# An antibody Fv against a phosphopantetheine-binding protein

The starting design was an antibody Fv set against a largely helical face of a phosphopantetheine-binding protein from Enterobacterales. All structures and binding effects described here were computed, not measured in a laboratory.

Target sequence: MKILSDINNIKELCSKQINIDKNKFSDKDNLIKLGLDSIGFMQCLYIFQKNGYAITLKDLYLNPTIKGWYKILKNQI

Starting design: VH: QVQLVQSGAEVKKPGSSVKVSCKASGYTDTRYLISWVRQAPGQGLEWIGGIFVDSGYINYNAKFQGRVTITVDKSTTTAYMELSSLRSEDTAVYFCARQDNGLYQFSLDVWGQGTTVTVSS VL: DIQMTQSPSSLSASVGDRVTITCKASQRISKYLAWYQQKPGKAPKFLIYAASKLQSGVPDRFSGSGSGTDFTLTISSLQPEDFATYFCQQFNQFLLTFGQGTKLEIK

Predicted complex (target, then binder):
Amino acid sequence: MKILSDINNIKELCSKQINIDKNKFSDKDNLIKLGLDSIGFMQCLYIFQKNGYAITLKDLYLNPTIKGWYKILKNQI
Amino acid sequence: QVQLVQSGAEVKKPGSSVKVSCKASGYTDTRYLISWVRQAPGQGLEWIGGIFVDSGYINYNAKFQGRVTITVDKSTTTAYMELSSLRSEDTAVYFCARQDNGLYQFSLDVWGQGTTVTVSS
Amino acid sequence: DIQMTQSPSSLSASVGDRVTITCKASQRISKYLAWYQQKPGKAPKFLIYAASKLQSGVPDRFSGSGSGTDFTLTISSLQPEDFATYFCQQFNQFLLTFGQGTKLEIK
């Protein structure tokens, strides 16, 4: 499944990791401040890598927002 | 206070399988990663694979793909690693190790005592 | 895969010496590197995360530095209990890899 086709797939993934309803936070909110922990970052990284993205933990921490991650993933085709 | 206790030593013949257990104690939740790491005599550490306990997401080192199965039983807080089609080069100490959910803490912070598996013909 | 190369493979030193062990990653891993100490017959012991942050209970004679591809572990004044094998390990991908280890022996 191509996660890049729908930013809402990224938001749903993060919603599960921080246990906050996707309707209760913005795509621009800092995921660390919302409670994303090291396990959450690793699980998101795993899902992105399984979907064929050459992405690293460094990339995820550079701009830890739904919009920021979507931009990085979209720029990889 | 968190501890990982592994099952006892195993002696196996080539072609057989081994299943090593790793019981976590002192935990109150399931939000951690369990990795399996082995060390052949006189050698370094080799990552076999890992499982996120809460989601069940698994990844394996490609070297072991097709021969290894990692599972977790949440009700007993026990992880398992099963390695099949054993060969003499699989003789090693097998460790389980944990990553906690601390922010920026990317490390295997708690290790089991190790399980010696000897494969001899 | 990210390959981790340690040097030296072994090192002889005396109590009180300053020791530096290096670890090189095959690609940039930022600060996502951990260090472990392992004594014979024992499981590895976690020392340092994020390249430079000491785990609670680790003596302050241990320090780590580096970012990107080149990392060091330094012991400022060796104690008898520090003779062990040291491993670096990267976390920048969920395909974890270790350096081959550096054995620190008493001279």

Residues are numbered sequentially along each chain, with the binder's marked VH or VL. The first and third VH loops met target D37, S38 and I39, while the second lay along target M42, Q43 and Y46. VH F106 reached between target M42, L57 and Y61, and the VL loops covered the stretch from target T56 to K58.

## 1. VH R31->S and VH G102->T

VH R31->S with VH G102->T left the Fv a weaker predicted binder than the starting design, which remained the current lead. The arginine had formed a salt bridge with target D37, hydrogen-bonded to Q17 and rested on I39, while the glycine backbone bonded to target S38. The variant could not be placed reliably. Serine lacks arginine's reach and charge, and threonine may have strained the third loop, but their effects were not separated.

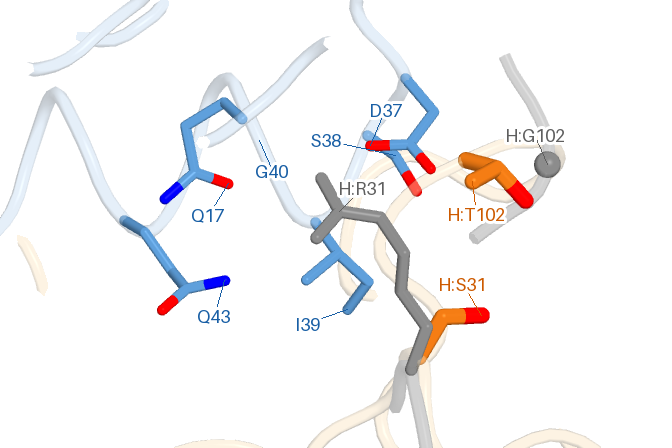
VH R31->S and G102->T overlaid on the earlier pose near target Q17, D37, S38 and I39, with old side chains gray, new ones orange and target residues blue. In every panel, a dashed line is a polar contact in that particular model; the description keeps to bonds found in a majority of the models.

## 2. VH D54->N and VL N92->D

The model estimated that VH D54->N with VL N92->D boosted binding, and this variant became the current lead. The local contacts did not explain the gain. The hydrogen bond from VH 54 to target Q43 faded to a marginal touch, and VL 92 lost its steady hold on target T56, L57 and K58.

Elsewhere, some VH contacts lapsed, while VH Q99, VL F91 and VL Q93 gained packing against target M42, L57 and T56, respectively. An aspartate near target K58 may have offered a better charge match, although neither substitution was tried alone.

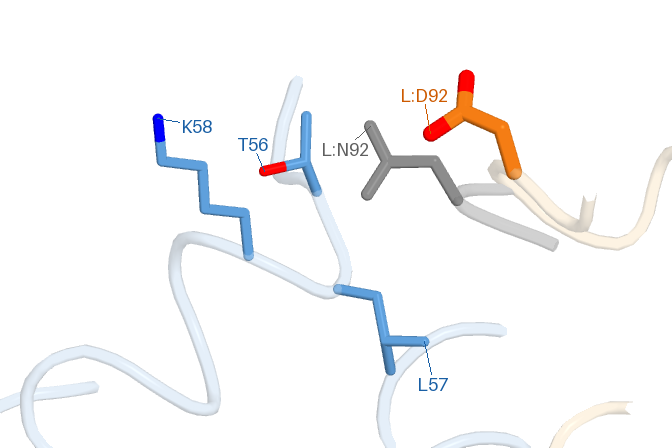
VL N92->D beside target T56, L57 and K58.

## 3. VH F106->K

VH F106->K greatly weakened predicted affinity for the target and was not kept. From the third VH loop, the phenyl ring had lain against target S38, M42, L57 and Y61. No dependable pose emerged with lysine, probably because this mostly nonpolar patch offered little compensation for burying a charge.

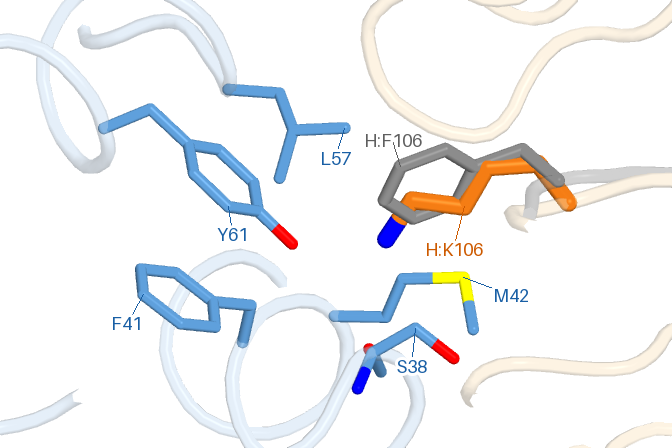
VH F106->K overlaid on the earlier pose among target S38, F41, M42, L57 and Y61.

## 4. VH N101->L and VH F106->P

The variant with VH N101->L and VH F106->P was set against the current lead, and its computed binding was far inferior. The asparagine had hydrogen-bonded to target D37, which a leucine side chain cannot do. Proline removed the aromatic ring from target M42, L57 and Y61 and may also have distorted the loop. With no reliable structure, either substitution could have been responsible.

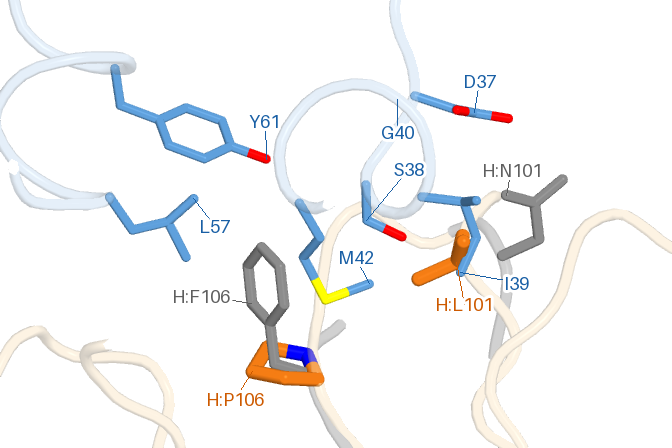
VH N101->L and F106->P overlaid on the earlier pose near target D37, I39, M42 and Y61.

## 5. VH R31->Y and VH G102->E

In the calculations, VH R31->Y with VH G102->E appeared to compromise binding severely, and the pose was uncertain. Tyrosine could not reproduce the salt bridge to target D37. Glutamate, replacing the glycine bonded to target S38, would have added bulk and a negative charge near that same aspartate, plausibly compounding the loss.

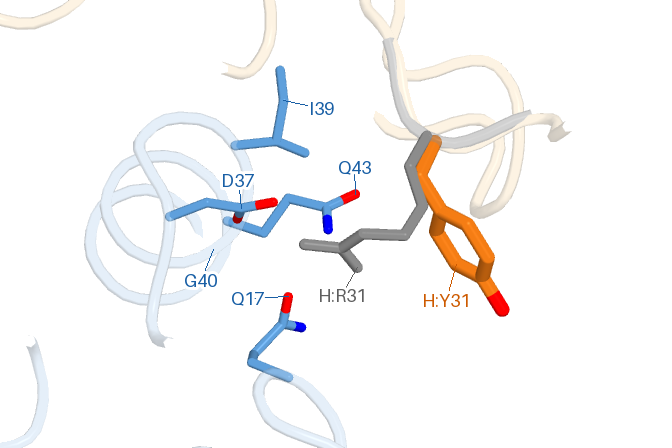
VH R31->Y overlaid on the earlier pose near target Q17, D37 and I39.

## 6. VH I58->V and VL Y32->V

VH I58->V with VL Y32->V left the Fv a much weaker predicted binder, without a settled pose. In the current lead, the isoleucine only grazed target Y46 and the tyrosine only grazed target Y61, so direct contacts did not account for so large a loss. The smaller valines may have given their loops less support.

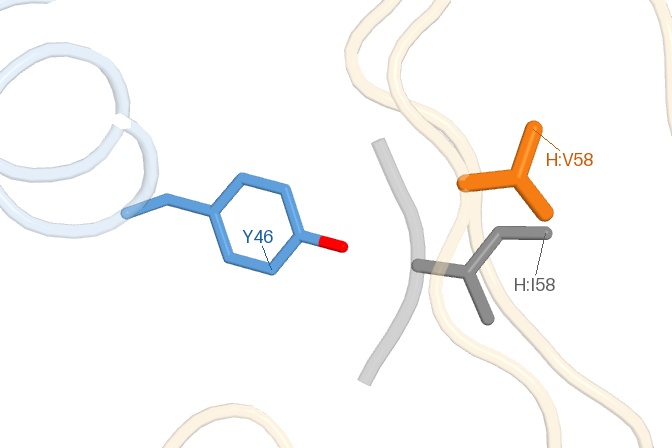
VH I58->V beside target Y46.

## 7. VH Y57->D and VH F106->K

The model estimated that VH Y57->D with VH F106->K sharply diminished binding. The tyrosine, in the second VH loop, had covered target Q43, Y46 and I47, a surface that a short, charged aspartate would probably suit poorly. No trustworthy pose was obtained. Because the lysine alone had already caused a large predicted loss, the cost of the aspartate remained unknown.

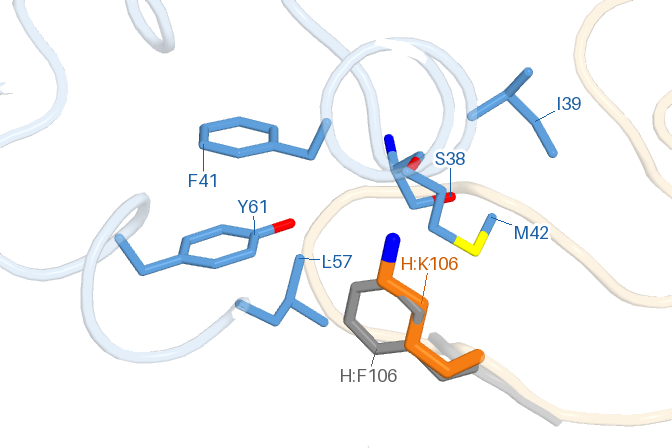
VH F106->K overlaid on the earlier pose near target S38, I39, M42, L57 and Y61.

## 8. VH F52->I and VH D100->W

VH F52->I with VH D100->W weakened predicted affinity. The phenylalanine had spanned target I39, M42 and Q43, whereas isoleucine reached only M42 and Q43. At VH 100, a backbone hydrogen bond to target S38 gave way to a glancing contact. VH N101 and G102 gained contacts nearby, but these apparently did not offset the smaller side chain at VH 52, the bulkier one at VH 100, or both.

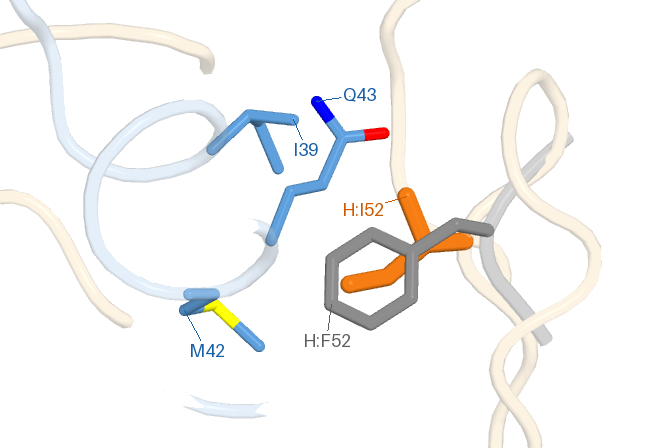
VH F52->I against target I39, M42 and Q43.

## 9. VH R31->S

Set against the current lead, the variant with VH R31->S alone was far inferior in modelled binding and could not be positioned with confidence. This isolated the arginine, which had bonded to target Q17, paired with D37 and lain against I39. Serine was presumably too short to do that work, and it offered the aspartate no countercharge.

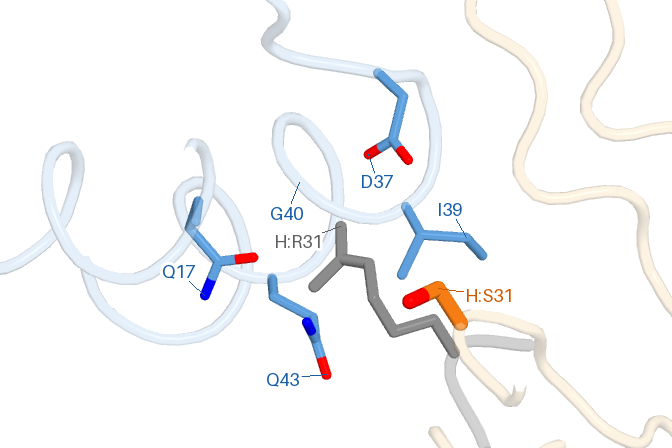
VH R31->S overlaid on the earlier pose near target Q17, D37 and I39.

## 10. VH R31->K and VH L103->Y

According to the prediction, VH R31->K with VH L103->Y appeared to compromise binding. Lysine preserved the salt bridge to target D37 and the contact with I39, and it bonded to the Q17 backbone. At VH 103, leucine had nestled against target I32, D37 and F41, but tyrosine found no lasting contact. VL R28 also came close to the like-charged target K58. The lost packing was a plausible cause, though a cost from lysine could not be excluded.

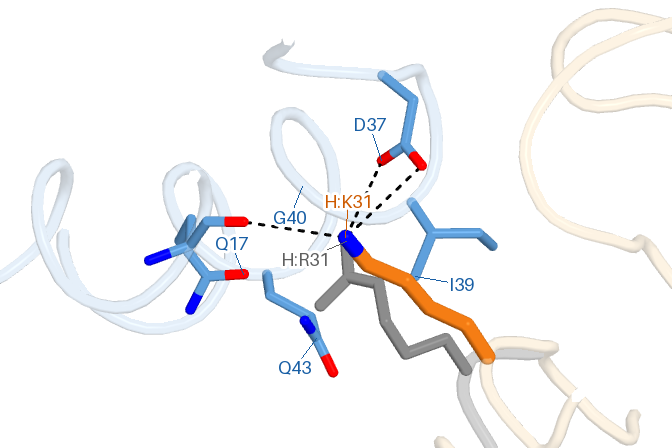
VH R31->K beside target Q17, D37 and I39.

## 11. VH F52->I and VH I58->W

VH F52->I with VH I58->W left the Fv a far weaker binder in the model, with no well-defined pose. The second VH loop again lost its ring over target I39, M42 and Q43, and it gained a large indole where isoleucine had merely brushed target Y46. Reduced packing and crowding of the loop may both have contributed.

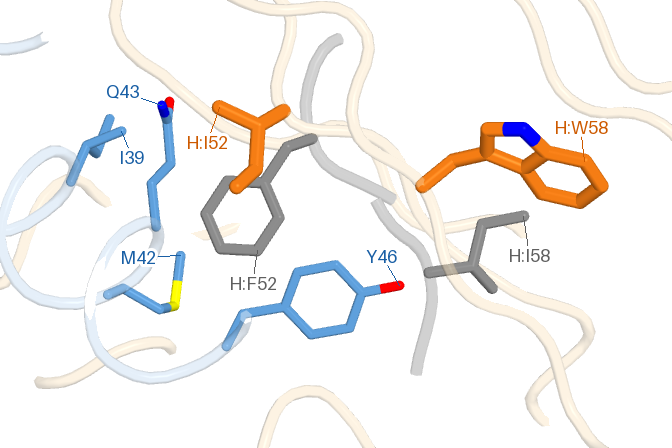
VH F52->I and I58->W near target I39, M42, Q43 and Y46.

## 12. VL Y32->F and VL F91->Y

The model estimated that VL Y32->F with VL F91->Y strengthened binding, and both were carried into the current lead. Where tyrosine at VL 32 had scarcely reached target Y61, phenylalanine packed against L57, K58 and Y61. The new tyrosine at VL 91 kept target L57 but lost M42.

VH N101 also gained hydrogen bonds to the backbone of target S38 and I39, while VH Q99 and F106 gave up some packing. Removing the hydroxyl at VL 32 may have let the ring settle on nonpolar surface, but the credit belonged to the pair.

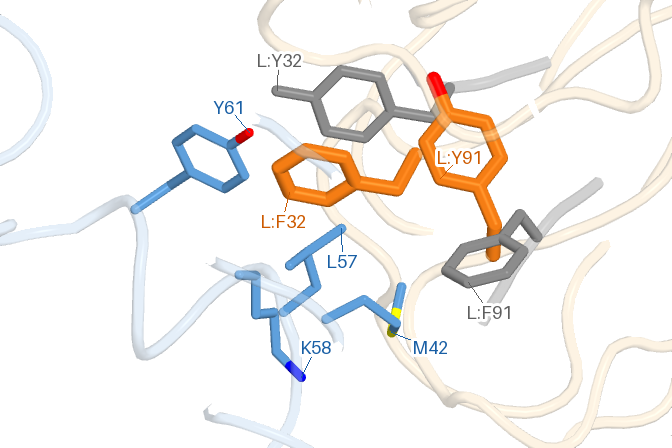
VL Y32->F and F91->Y near target M42, L57, K58 and Y61.

## 13. VH L33->E

VH L33->E greatly lowered predicted affinity and was dropped. Both side chains, in the first VH loop, only skimmed target I39, and VH N59 even gained contact with target Y46, so the contacts left the loss unexplained. A carboxylate close to the nonpolar target I39 may have been costly to strip of water.

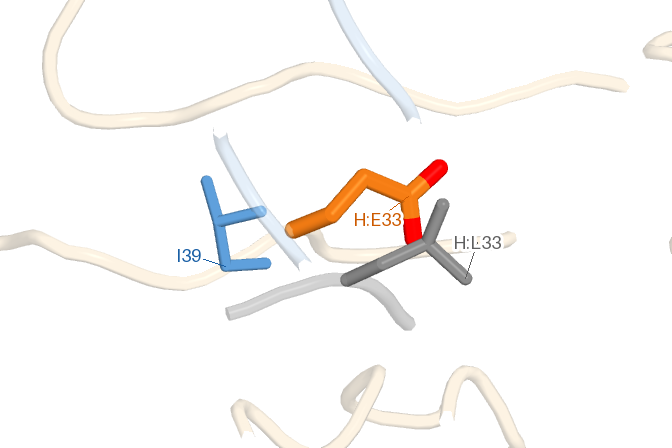
VH L33->E beside target I39.

## 14. VH L103->F and VH F106->V

The variant with VH L103->F and VH F106->V was compared with the current lead, and its predicted binding was inferior. Phenylalanine retained the leucine's contact with target I32, and valine kept target M42 while adding S38. The backbone of VH Y104, however, lost a hydrogen bond to target Y61. Redistributing bulk may have shifted the third loop, even though both positions stayed hydrophobic.

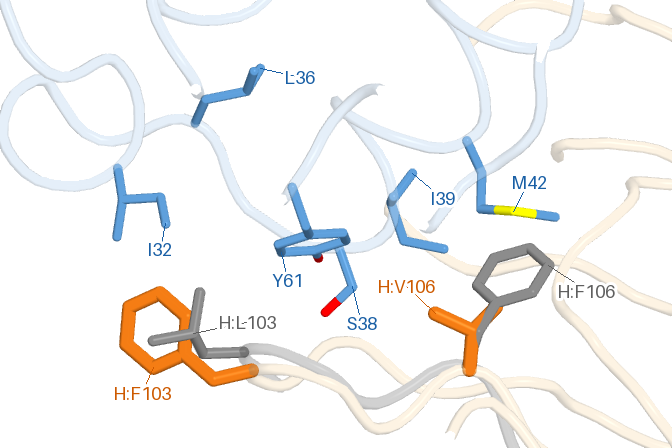
VH L103->F and F106->V near target I32, S38, M42 and Y61.

## 15. VL Y91->R

In the calculations, VL Y91->R appeared to boost binding, and the variant became the current lead. Tyrosine had rested on target L57, whereas arginine lay against M42. VH L33, N59 and F106 gained packing on target M42, Y46 and S38, respectively, although VH N101 and Y104 lost some hydrogen bonds. The arginine formed no salt bridge with the target, so its long, flexible side chain may instead have allowed a closer fit.

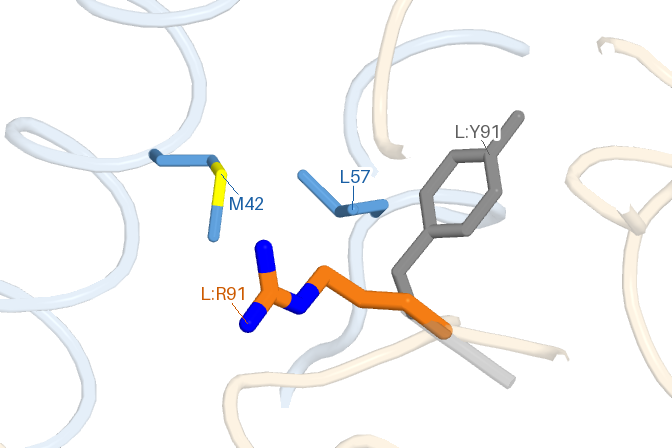
VL Y91->R beside target M42 and L57.

## What the target wants from a binder

The best design was variant 15, whose predicted binding ranked far above that of the start and whose interface was modelled with confidence. It differed from the start by VH D54->N, VL Y32->F, VL F91->R and VL N92->D. In this complex, VL D92 hydrogen-bonded to the backbone of target L57 and K58.

Final design: VH: QVQLVQSGAEVKKPGSSVKVSCKASGYTDTRYLISWVRQAPGQGLEWIGGIFVNSGYINYNAKFQGRVTITVDKSTTTAYMELSSLRSEDTAVYFCARQDNGLYQFSLDVWGQGTTVTVSS VL: DIQMTQSPSSLSASVGDRVTITCKASQRISKFLAWYQQKPGKAPKFLIYAASKLQSGVPDRFSGSGSGTDFTLTISSLQPEDFATYFCQQRDQFLLTFGQGTKLEIK

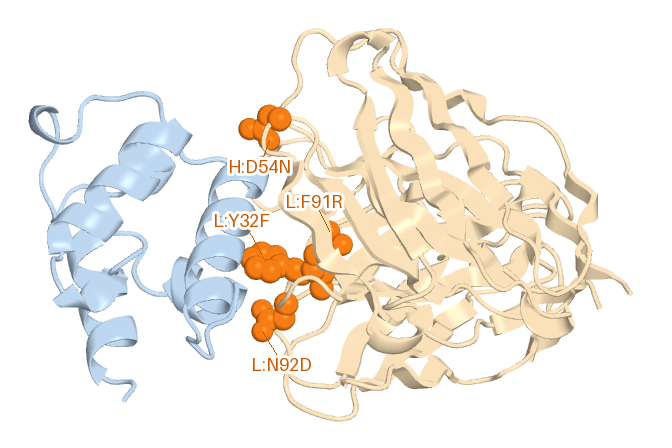
The whole final complex, with the target pale blue, the binder pale orange and side chains that differ from the start as orange spheres.

Around target D37 and S38, the predictions favored a long cation and polar partners: arginine at VH 31 for the salt bridge, with VH N101 and G102 supplying hydrogen bonds. Across target I39, M42, Y46, L57 and Y61, they favored aromatic cover from VH F52, Y57 and F106 and VL F32, joined by VL F94, which was never varied. Leucine was preferred at VH 33 and 103, and arginine over tyrosine at VL 91. Only VH 31, VH 33, VH 106 and VL 91 were tested singly, so the other preferences, including VH N54 and VL D92, were less certain.

The predictions argued most clearly against shortening VH R31 to serine and against placing glutamate at VH 33 or lysine at VH 106. They also gave reason for caution at lightly contacting positions, since a residue that hardly met the target could still be costly to replace.